# Tuning a helical minibinder against a Sphingomonas DUF2383 protein

The target, a DUF2383 domain-containing protein from Sphingomonas: MNYDEMLHTLEEHHRRIIDGIGKIERHCAASCPGSDQLAKDRQSLTDASLARSKFVSETVVPALLEDADTDLRSALSDLLVALTAKRLMSNAHIAKWTYASIEADWAGYCSGARDIWAMMKTQIERERRALITQLRLRSADKKRASVSRPGEFLGEDA

The starting binder, 66 residues long: GDKELIERILRRMERLGRKWPSLSAEEIRRIAREFLEEVRREAEATDDPELRRIILTSIDPFSFLP

Computed backbone of the complex, before any changes:
């Protein structure tokens, strides 16, 4: 997968997470506890967040690490620590809030969920700053290198 | 308790990450793999099955090394 493909794939992961948060926000606004649709939307957001986490850790970080300078290595390490912390908190939230406990305390569920959504959005912003910026730079550099490659033929066109 | 284990894991992760700028990519992969193995052993030693599952399903971001 090249840098441009990684960039667009990561942006798509971020869109899916933001859309998933919006669906659950609407459940909390409607004061409608314990529906089948809520359970489906919660699972869909969980799956989207996991897919982003796997793509970042298994594809993007390893690709960027290959030619990373010391500043980029520090940023990648900070990013993975933050991602792990977010996953620990998200998985604890999922374990706490079963169908039964959501029914028993709807307001508590929605309050906890808002805290998790804030963490998810913060992690997306970290990934934009550290990963998307770098992927754009590397994608642009590859395009310029491709255009510069025919420099040996300049004399022939004259 | 249980939150103490999670906090210790995160502090060790932060300390490990501070070494990355001075290490080669190969050294980073080795140290991360060793750290994940230690965390897995600690999680499997805990008596709390829910905490064990939370930890083991959450540390995957450091498993980017084949």
């Amino acid at each position: 997968m090249n840098y441009d493909e990684m960039l667009h794939t990561l942006e798509e992961h971020h869109r899916r997470i933001i859309d998933g948060i919006g669906k659950i926000e609407r459940h909390c606004a409607a004061s409608c506890p314990g529906s089948d649709q809520l359970a489906k939307d919660r699972q869909s957001l969980t799956d989207a967040s996991l897919a982003r986490s796997k793509f970042v850790s298994e594809t993007v970080v390893p690709a960027l690490l290959e030619d990373a300078d010391t500043d980029l290595r520090s940023a990648l390490s900070d990013l993975l620590v933050a991602l792990t912390a977010k996953r620990l908190m998200s998985n604890a939230h999922i374990a706490k809030w079963t169908y039964a406990s959501i029914e028993a305390d709807w307001a508590g569920y929605c309050s906890g969920a808002r805290d998790i959504w804030a963490m998810m959005k913060t992690q997306i912003e970290r990934e934009r700053r550290a990963l998307i910026t770098q992927l754009r730079l590397r994608s642009a550099d590859k395009k310029r290198a491709s255009v510069s490659r025919p420099g040996e033929f300049l004399g022939e066109d004259a | 308790g249980d939150k103490e284990l999670i906090e210790r894991i995160l502090r060790r992760m932060e300390r490990l990450g501070r070494k990355w700028p001075s290490l080669s990519a190969e050294e980073i992969r080795r140290i991360a793999r060793e750290f994940l193995e230690e965390v897995r052993r600690e999680a499997e030693a805990t008596d709390d099955p829910e905490l064990r599952r939370i930890i083991l399903t959450s540390i995957d971001p450091f498993s980017f090394l084949p």

The site is a helical surface with a hydrophobic stripe that includes target L65, L80, V81 and L88, bordered by polar residues such as R73, S77, R87 and N91. Binder helix 1 lies along it from target L88 to T70, helix 2 meets target L65 and E66, and helix 3 covers target L80 to A95.

Every structure and outcome here is a prediction, with no affinity measurement behind it. Each mutant is built on and compared with the template, the best design so far. All substitutions are in the binder.

## Helix 3 and the contacts around target L65 and R73

The S58L+P61L mutant is predicted to bind far more weakly than the starting template. In the template, binder S58 rests against target R87 and L88 and hydrogen-bonds to N91, while binder P61 lies against target L83 and R87. The mutant cannot be placed reliably. Leucine has no hydroxyl to offer N91, and the added bulk may crowd either position.

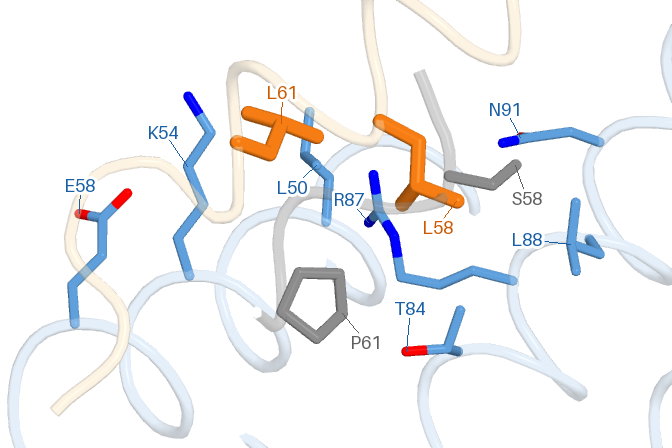
S58L+P61L laid onto the template's pose near target R87, L88 and N91, with old side chains gray, new ones orange and target residues blue. Dashes in these pictures mark polar contacts in a single prediction; the description keeps to bonds found in a majority of the models.

For A25L+L65F, the computed result is tighter binding. Binder L25 touches target L65 as alanine did, but with a larger side chain. Binder position 65, previously without a stable contact, now sets a phenylalanine against target P62 and L65. Fuller cover of this hydrophobic patch plausibly outweighs the loss of binder F62's contact with target L80. This mutant becomes the template.

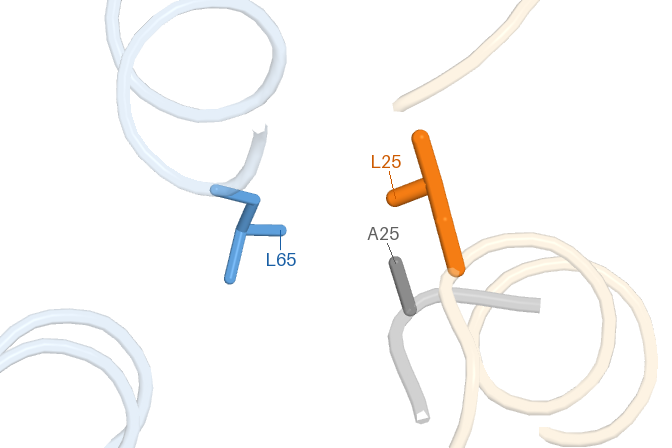
A25L beside target L65.

The modelled interaction of T57S+F62W gains strength over the template. Binder S57 keeps the backbone hydrogen bond that threonine made to target R87. Binder F62 only grazed target T84, and W62 finds no consistent partner in this model, so the contacts do not explain the gain. Both substitutions are carried forward.

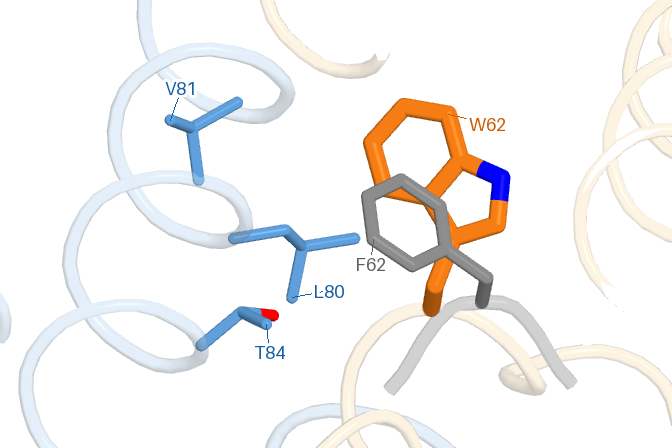
F62W near target L80, V81 and T84.

P21G+L23I+I55L is expected to bind much more weakly than the template. Binder P21 had touched target T70, L23 had made a backbone hydrogen bond to target R73, and I55 had brushed target L88. No dependable binding mode emerges. A flexible glycine and a beta-branched isoleucine could unsettle the turn facing R73, though the three changes cannot be separated.

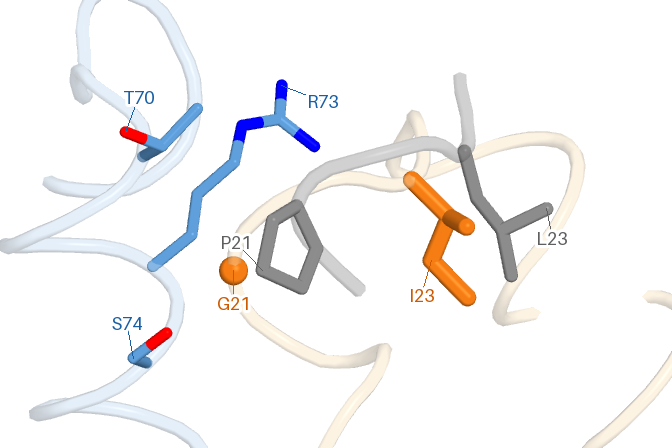
P21G+L23I laid onto the template's pose by target T70, R73 and S74.

The calculation for S58T+P61F gives far weaker binding. Binder T58 keeps serine's contacts, and F61 reaches target S53, S57, L83 and R87, where proline had no persistent contact in this comparison. Binder W62 and F64 also gain contacts, but binder S57 loses its backbone hydrogen bond to target R87. The larger side chains may shift helix 3 unfavorably; a longer contact list need not mean a better fit.

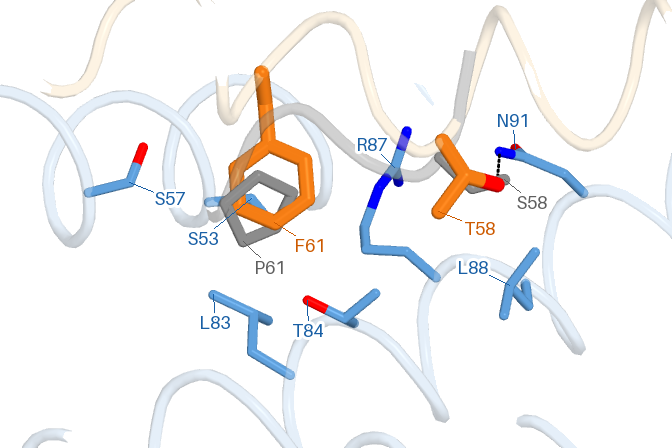
S58T+P61F among target S53, S57, L83, R87, L88 and N91.

With L25I+I54M+F65W, the predicted interaction loses much of its strength. In the template, binder L25 and F65 share target L65, and binder I54 sits against target N91, A92 and A95. The mutant's placement is uncertain. All three replacements remain hydrophobic, which suggests that shape matters in at least one of these spots.

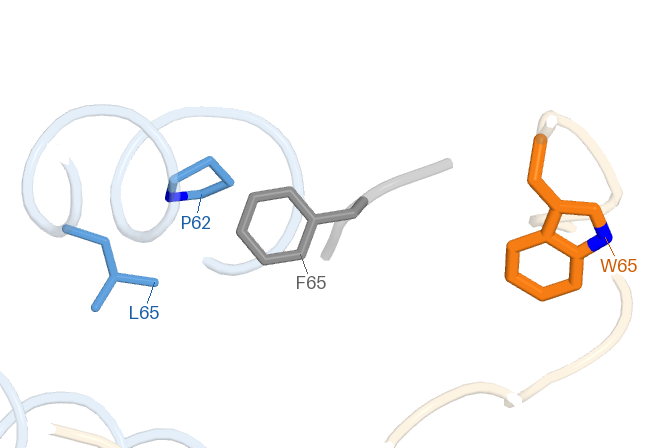
F65W laid onto the template's pose next to target P62 and L65.

## The hydrophobic stripe and its polar border

L10M+F64L is predicted to bind more tightly than the template. Binder M10 keeps target A85 and L88 but releases T84, and binder L64 touches target L80 as phenylalanine did. Elsewhere, binder I28 meets target L65, and binder S57 and S58 add hydrogen bonds to target N91 and the R87 backbone, respectively. Binder I6 loses target L88, and F65 loses target L65. The gain may come from a subtle reseating of the interface, and this mutant is the new template.

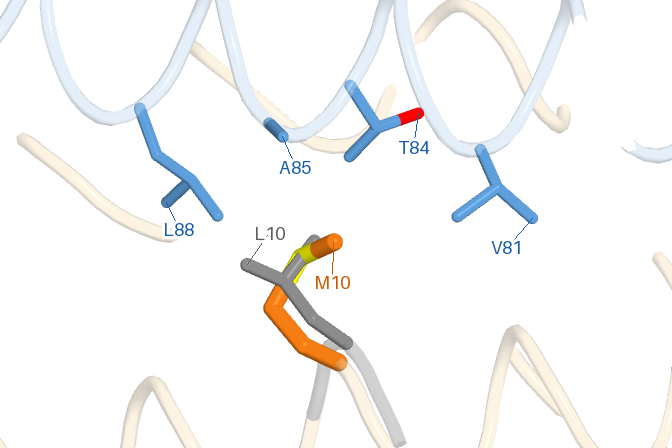
L10M facing target V81, T84, A85 and L88.

Computed binding for I54Y+D60W is weaker. Binder Y54 hydrogen-bonds to the target L88 backbone but gives up A95. Binder W60 spreads over target L50, S53, K54 and R87, replacing aspartate's salt bridges to K54 and R87. Binder E50 also loses target A95, and binder S57 its backbone bond to target N91. The two large rings may keep helix 3 from lying close.

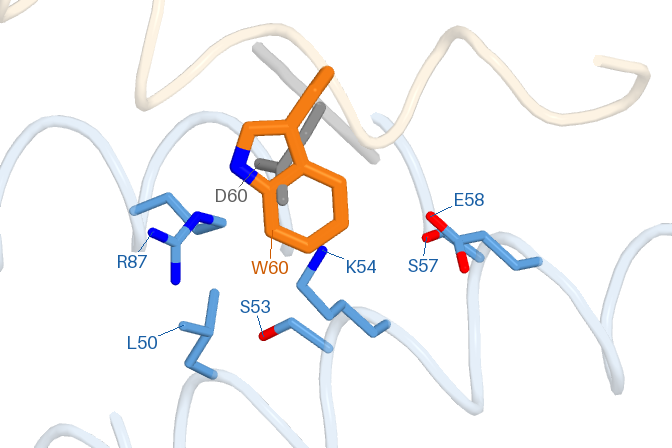
D60W among target L50, S53, K54 and R87.

The modelled interaction of E14I+R29I falls far below the template's. Binder E14 had only skimmed target V81, and R29, which began in a salt bridge with target E66, has no regular partner in this template. The mutant nevertheless has no trustworthy placement. Direct contacts explain little here; replacing charged, helix-friendly residues with isoleucine may harm the binder's own fold.

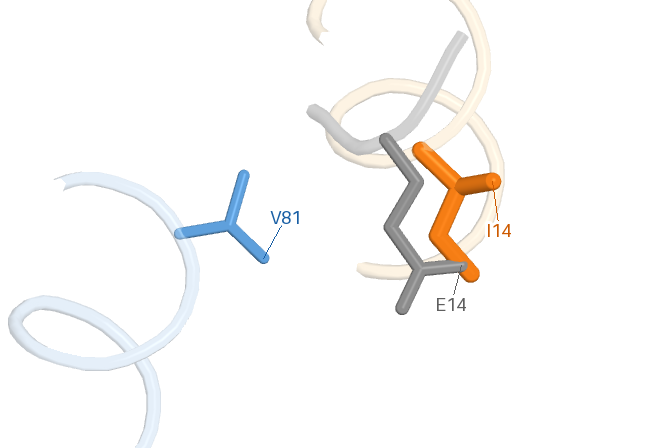
E14I laid onto the template's pose near target V81.

For W20Q+S58Q, the prediction is much weaker binding than the template's, with no clear docking arrangement. Binder W20 had spanned target V61, L65, L76, S77 and L80, a largely nonpolar surface that glutamine is poorly suited to cover. Binder S58 had hydrogen-bonded to target N91 and the R87 backbone, at a range probably too short for glutamine. Either change could be responsible.

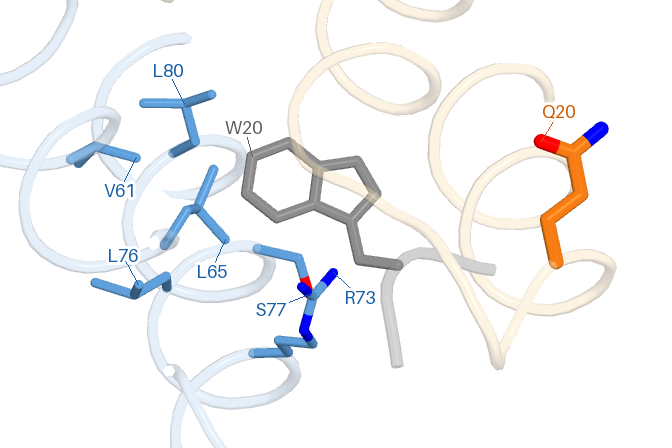
W20Q laid onto the template's pose among target V61, L65, L76, S77 and L80.

M13F+S57T+L64F is computed to bind far more weakly. Binder F13 retains target T84, while binder T57 lacks serine's backbone bond to target N91. Binder F64 touches target S57 instead of L80, and binder I28 loses target L65. New contacts from binder M10 and W62 apparently do not compensate. Two of these substitutions undo parts of earlier gains, which hints that the smaller residues fit better at 57 and 64.

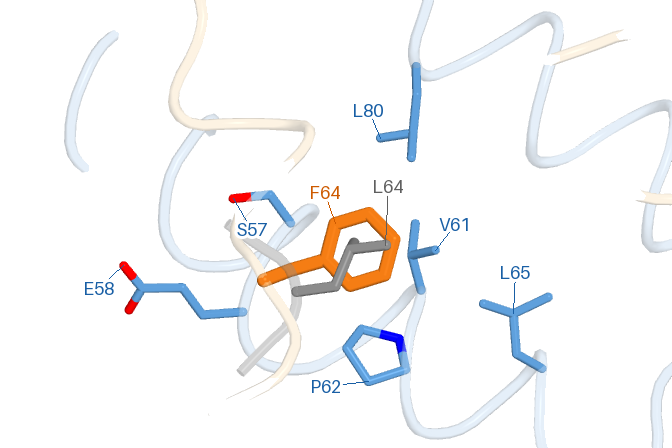
L64F near target S57, V61, P62, L65 and L80.

The predicted interaction of L23F+P61N loses a great deal of strength, and the model settles on no convincing complex. Binder L23 had bonded to target R73 through its backbone, and binder P61 lay against target L83 and R87. Proline's compact ring may help shape this end of helix 3, although every replacement for it comes with another change.

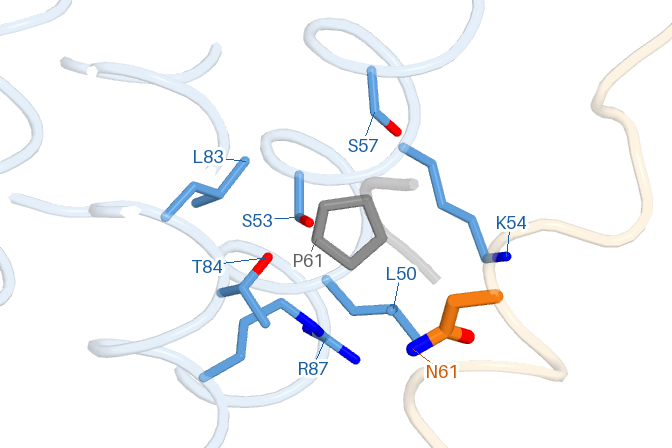
P61N laid onto the template's pose near target L83, T84 and R87.

## The R87–N91 surface and helix 1

V39S+S58G+D60A is expected to bind more tightly than the template. Binder position 39 has no lasting target contact before or after. Binder G58 gives up serine's hydrogen bonds and only grazes the target, while A60 abandons the salt bridges to target K54 and R87. Binder S57 loses its bonds to target N91, and P21 loses target T70.

In exchange, binder I54 gains a backbone hydrogen bond to target N91, I6 regains target L88, and M13 reaches target A85. Smaller side chains may let the helices settle closer, and the lost polar contacts appear dispensable. All three substitutions enter the template.

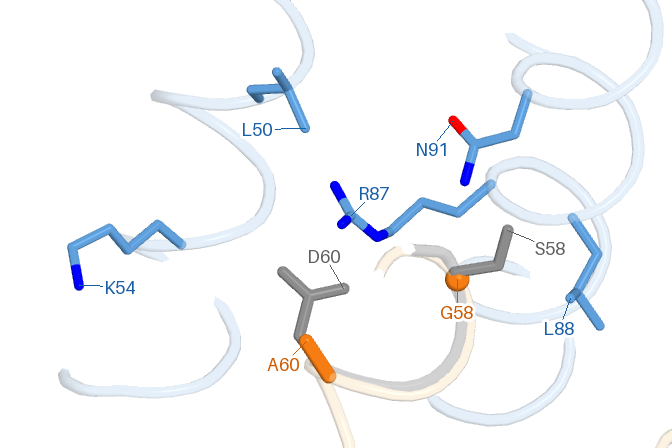
S58G+D60A facing target K54, R87, L88 and N91.

For M13A+S57D, computed binding is about unchanged, so the template stays. Binder M13 had covered target V81, T84 and A85, whereas alanine scarcely reaches V81. Binder D57 keeps the backbone bond to target R87 but loses serine's additional bond, and no salt bridge appears. Binder M10 picks up target T84 as W62 loses it, perhaps offsetting the missing methionine.

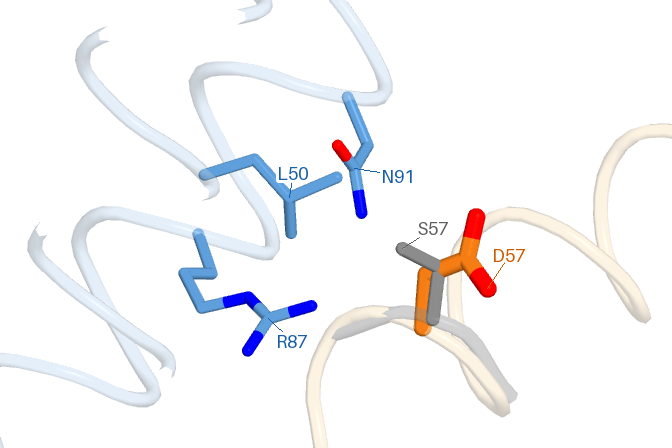
S57D near target L50, R87 and N91.

The modelled interaction of G17A+S24N keeps roughly the template's strength. Binder A17 preserves the backbone hydrogen bond to target S77, so a methyl group seems to fit. Binder N24 drops serine's faint contact with target R73. Binder W20 and P21 gain backbone bonds to that arginine, while I6 loses target L88. Neither substitution is kept.

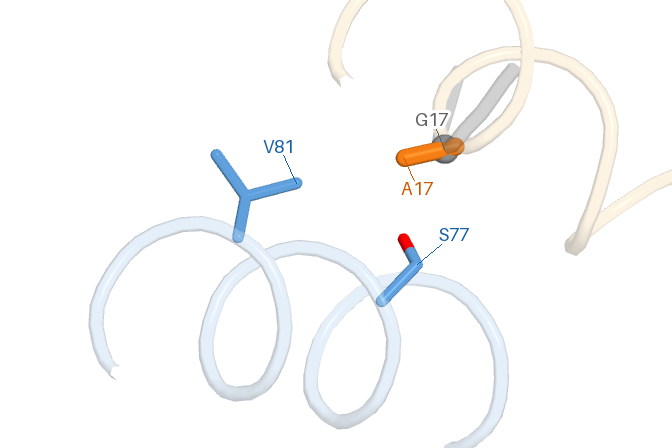
G17A beside target S77 and V81.

I6L+A60M is predicted to bind far more weakly than the template. The binder adopts a different pose, with L6 against target A95 rather than L88. Binder M60 meets target S57 and L80, where alanine had no stable partner. A long side chain at 60 may disfavor the earlier seating, but its effect cannot be separated from that of I6L.

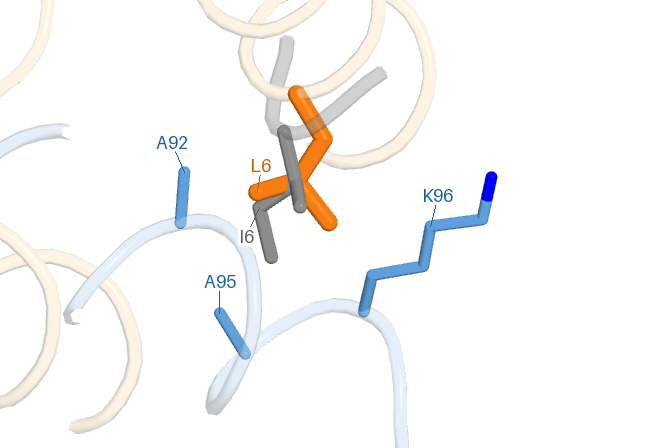
I6L near target A92, A95 and K96, with the old binder laid onto the new pose.

The computed outcome for S24D+I54H+W62M is much weaker binding, without a credible bound arrangement. Binder S24 had lightly touched target R73, and I54 had fitted against target N91, A92 and A95. In this template, binder W62 covers target L80 and T84 and hydrogen-bonds to T84. Histidine is a more polar partner for the two alanines, and methionine lacks the indole's breadth and NH donor, so both are plausible liabilities.

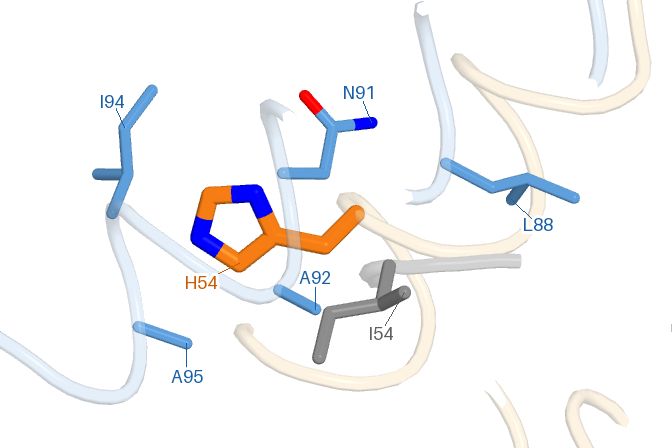
I54H among target L88, N91, A92 and A95.

## The interface as a whole

The best design carries L10M+A25L+V39S+T57S+S58G+D60A+F62W+F64L+L65F. Its interface is modelled with confidence, and it is predicted to bind far more tightly than the starting binder.

Its sequence: GDKELIERIMRRMERLGRKWPSLSLEEIRRIAREFLEESRREAEATDDPELRRIILSGIAPWSLFP

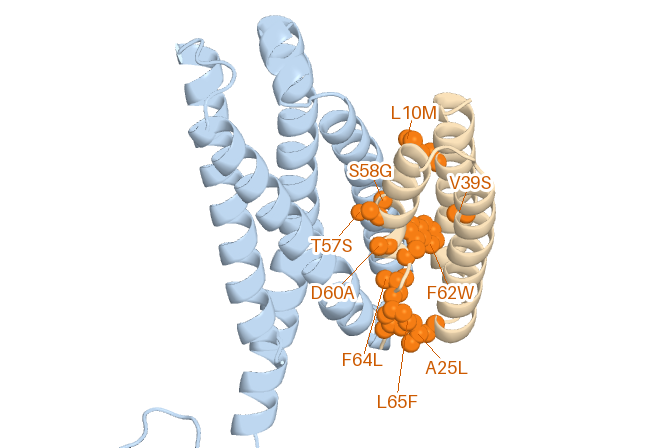
The whole final complex, with the target pale blue, the binder pale orange and side chains that differ from the start as orange spheres.

The predictions favor well-fitted hydrophobic cover along the target's stripe. That means a broad aromatic at binder 20 for target L65, L76 and L80, and aliphatic residues at 25, 28 and 64 around target V61, L65 and L80. They also favor tryptophan at 62 for target L80 and T84, and isoleucine at 54 for target A92 and A95. Binder M13 contacts the target but appears less essential.

Much of the polar recognition uses the binder's backbone, with positions 17, 23, 54 and 57 bonding to target S77, R73, N91 and R87, respectively. The favored pattern keeps 17 and 57 small, retains P21, L23 and P61, and places glycine at 58 and alanine at 60, even at the cost of salt bridges.

The models argue against bulk at 58, 60 and 61, aromatic rings at 54, loss of W20, and swapping the charged residues at 14 and 29 for isoleucine. Because substitutions always come in groups, these preferences remain inferences about each position.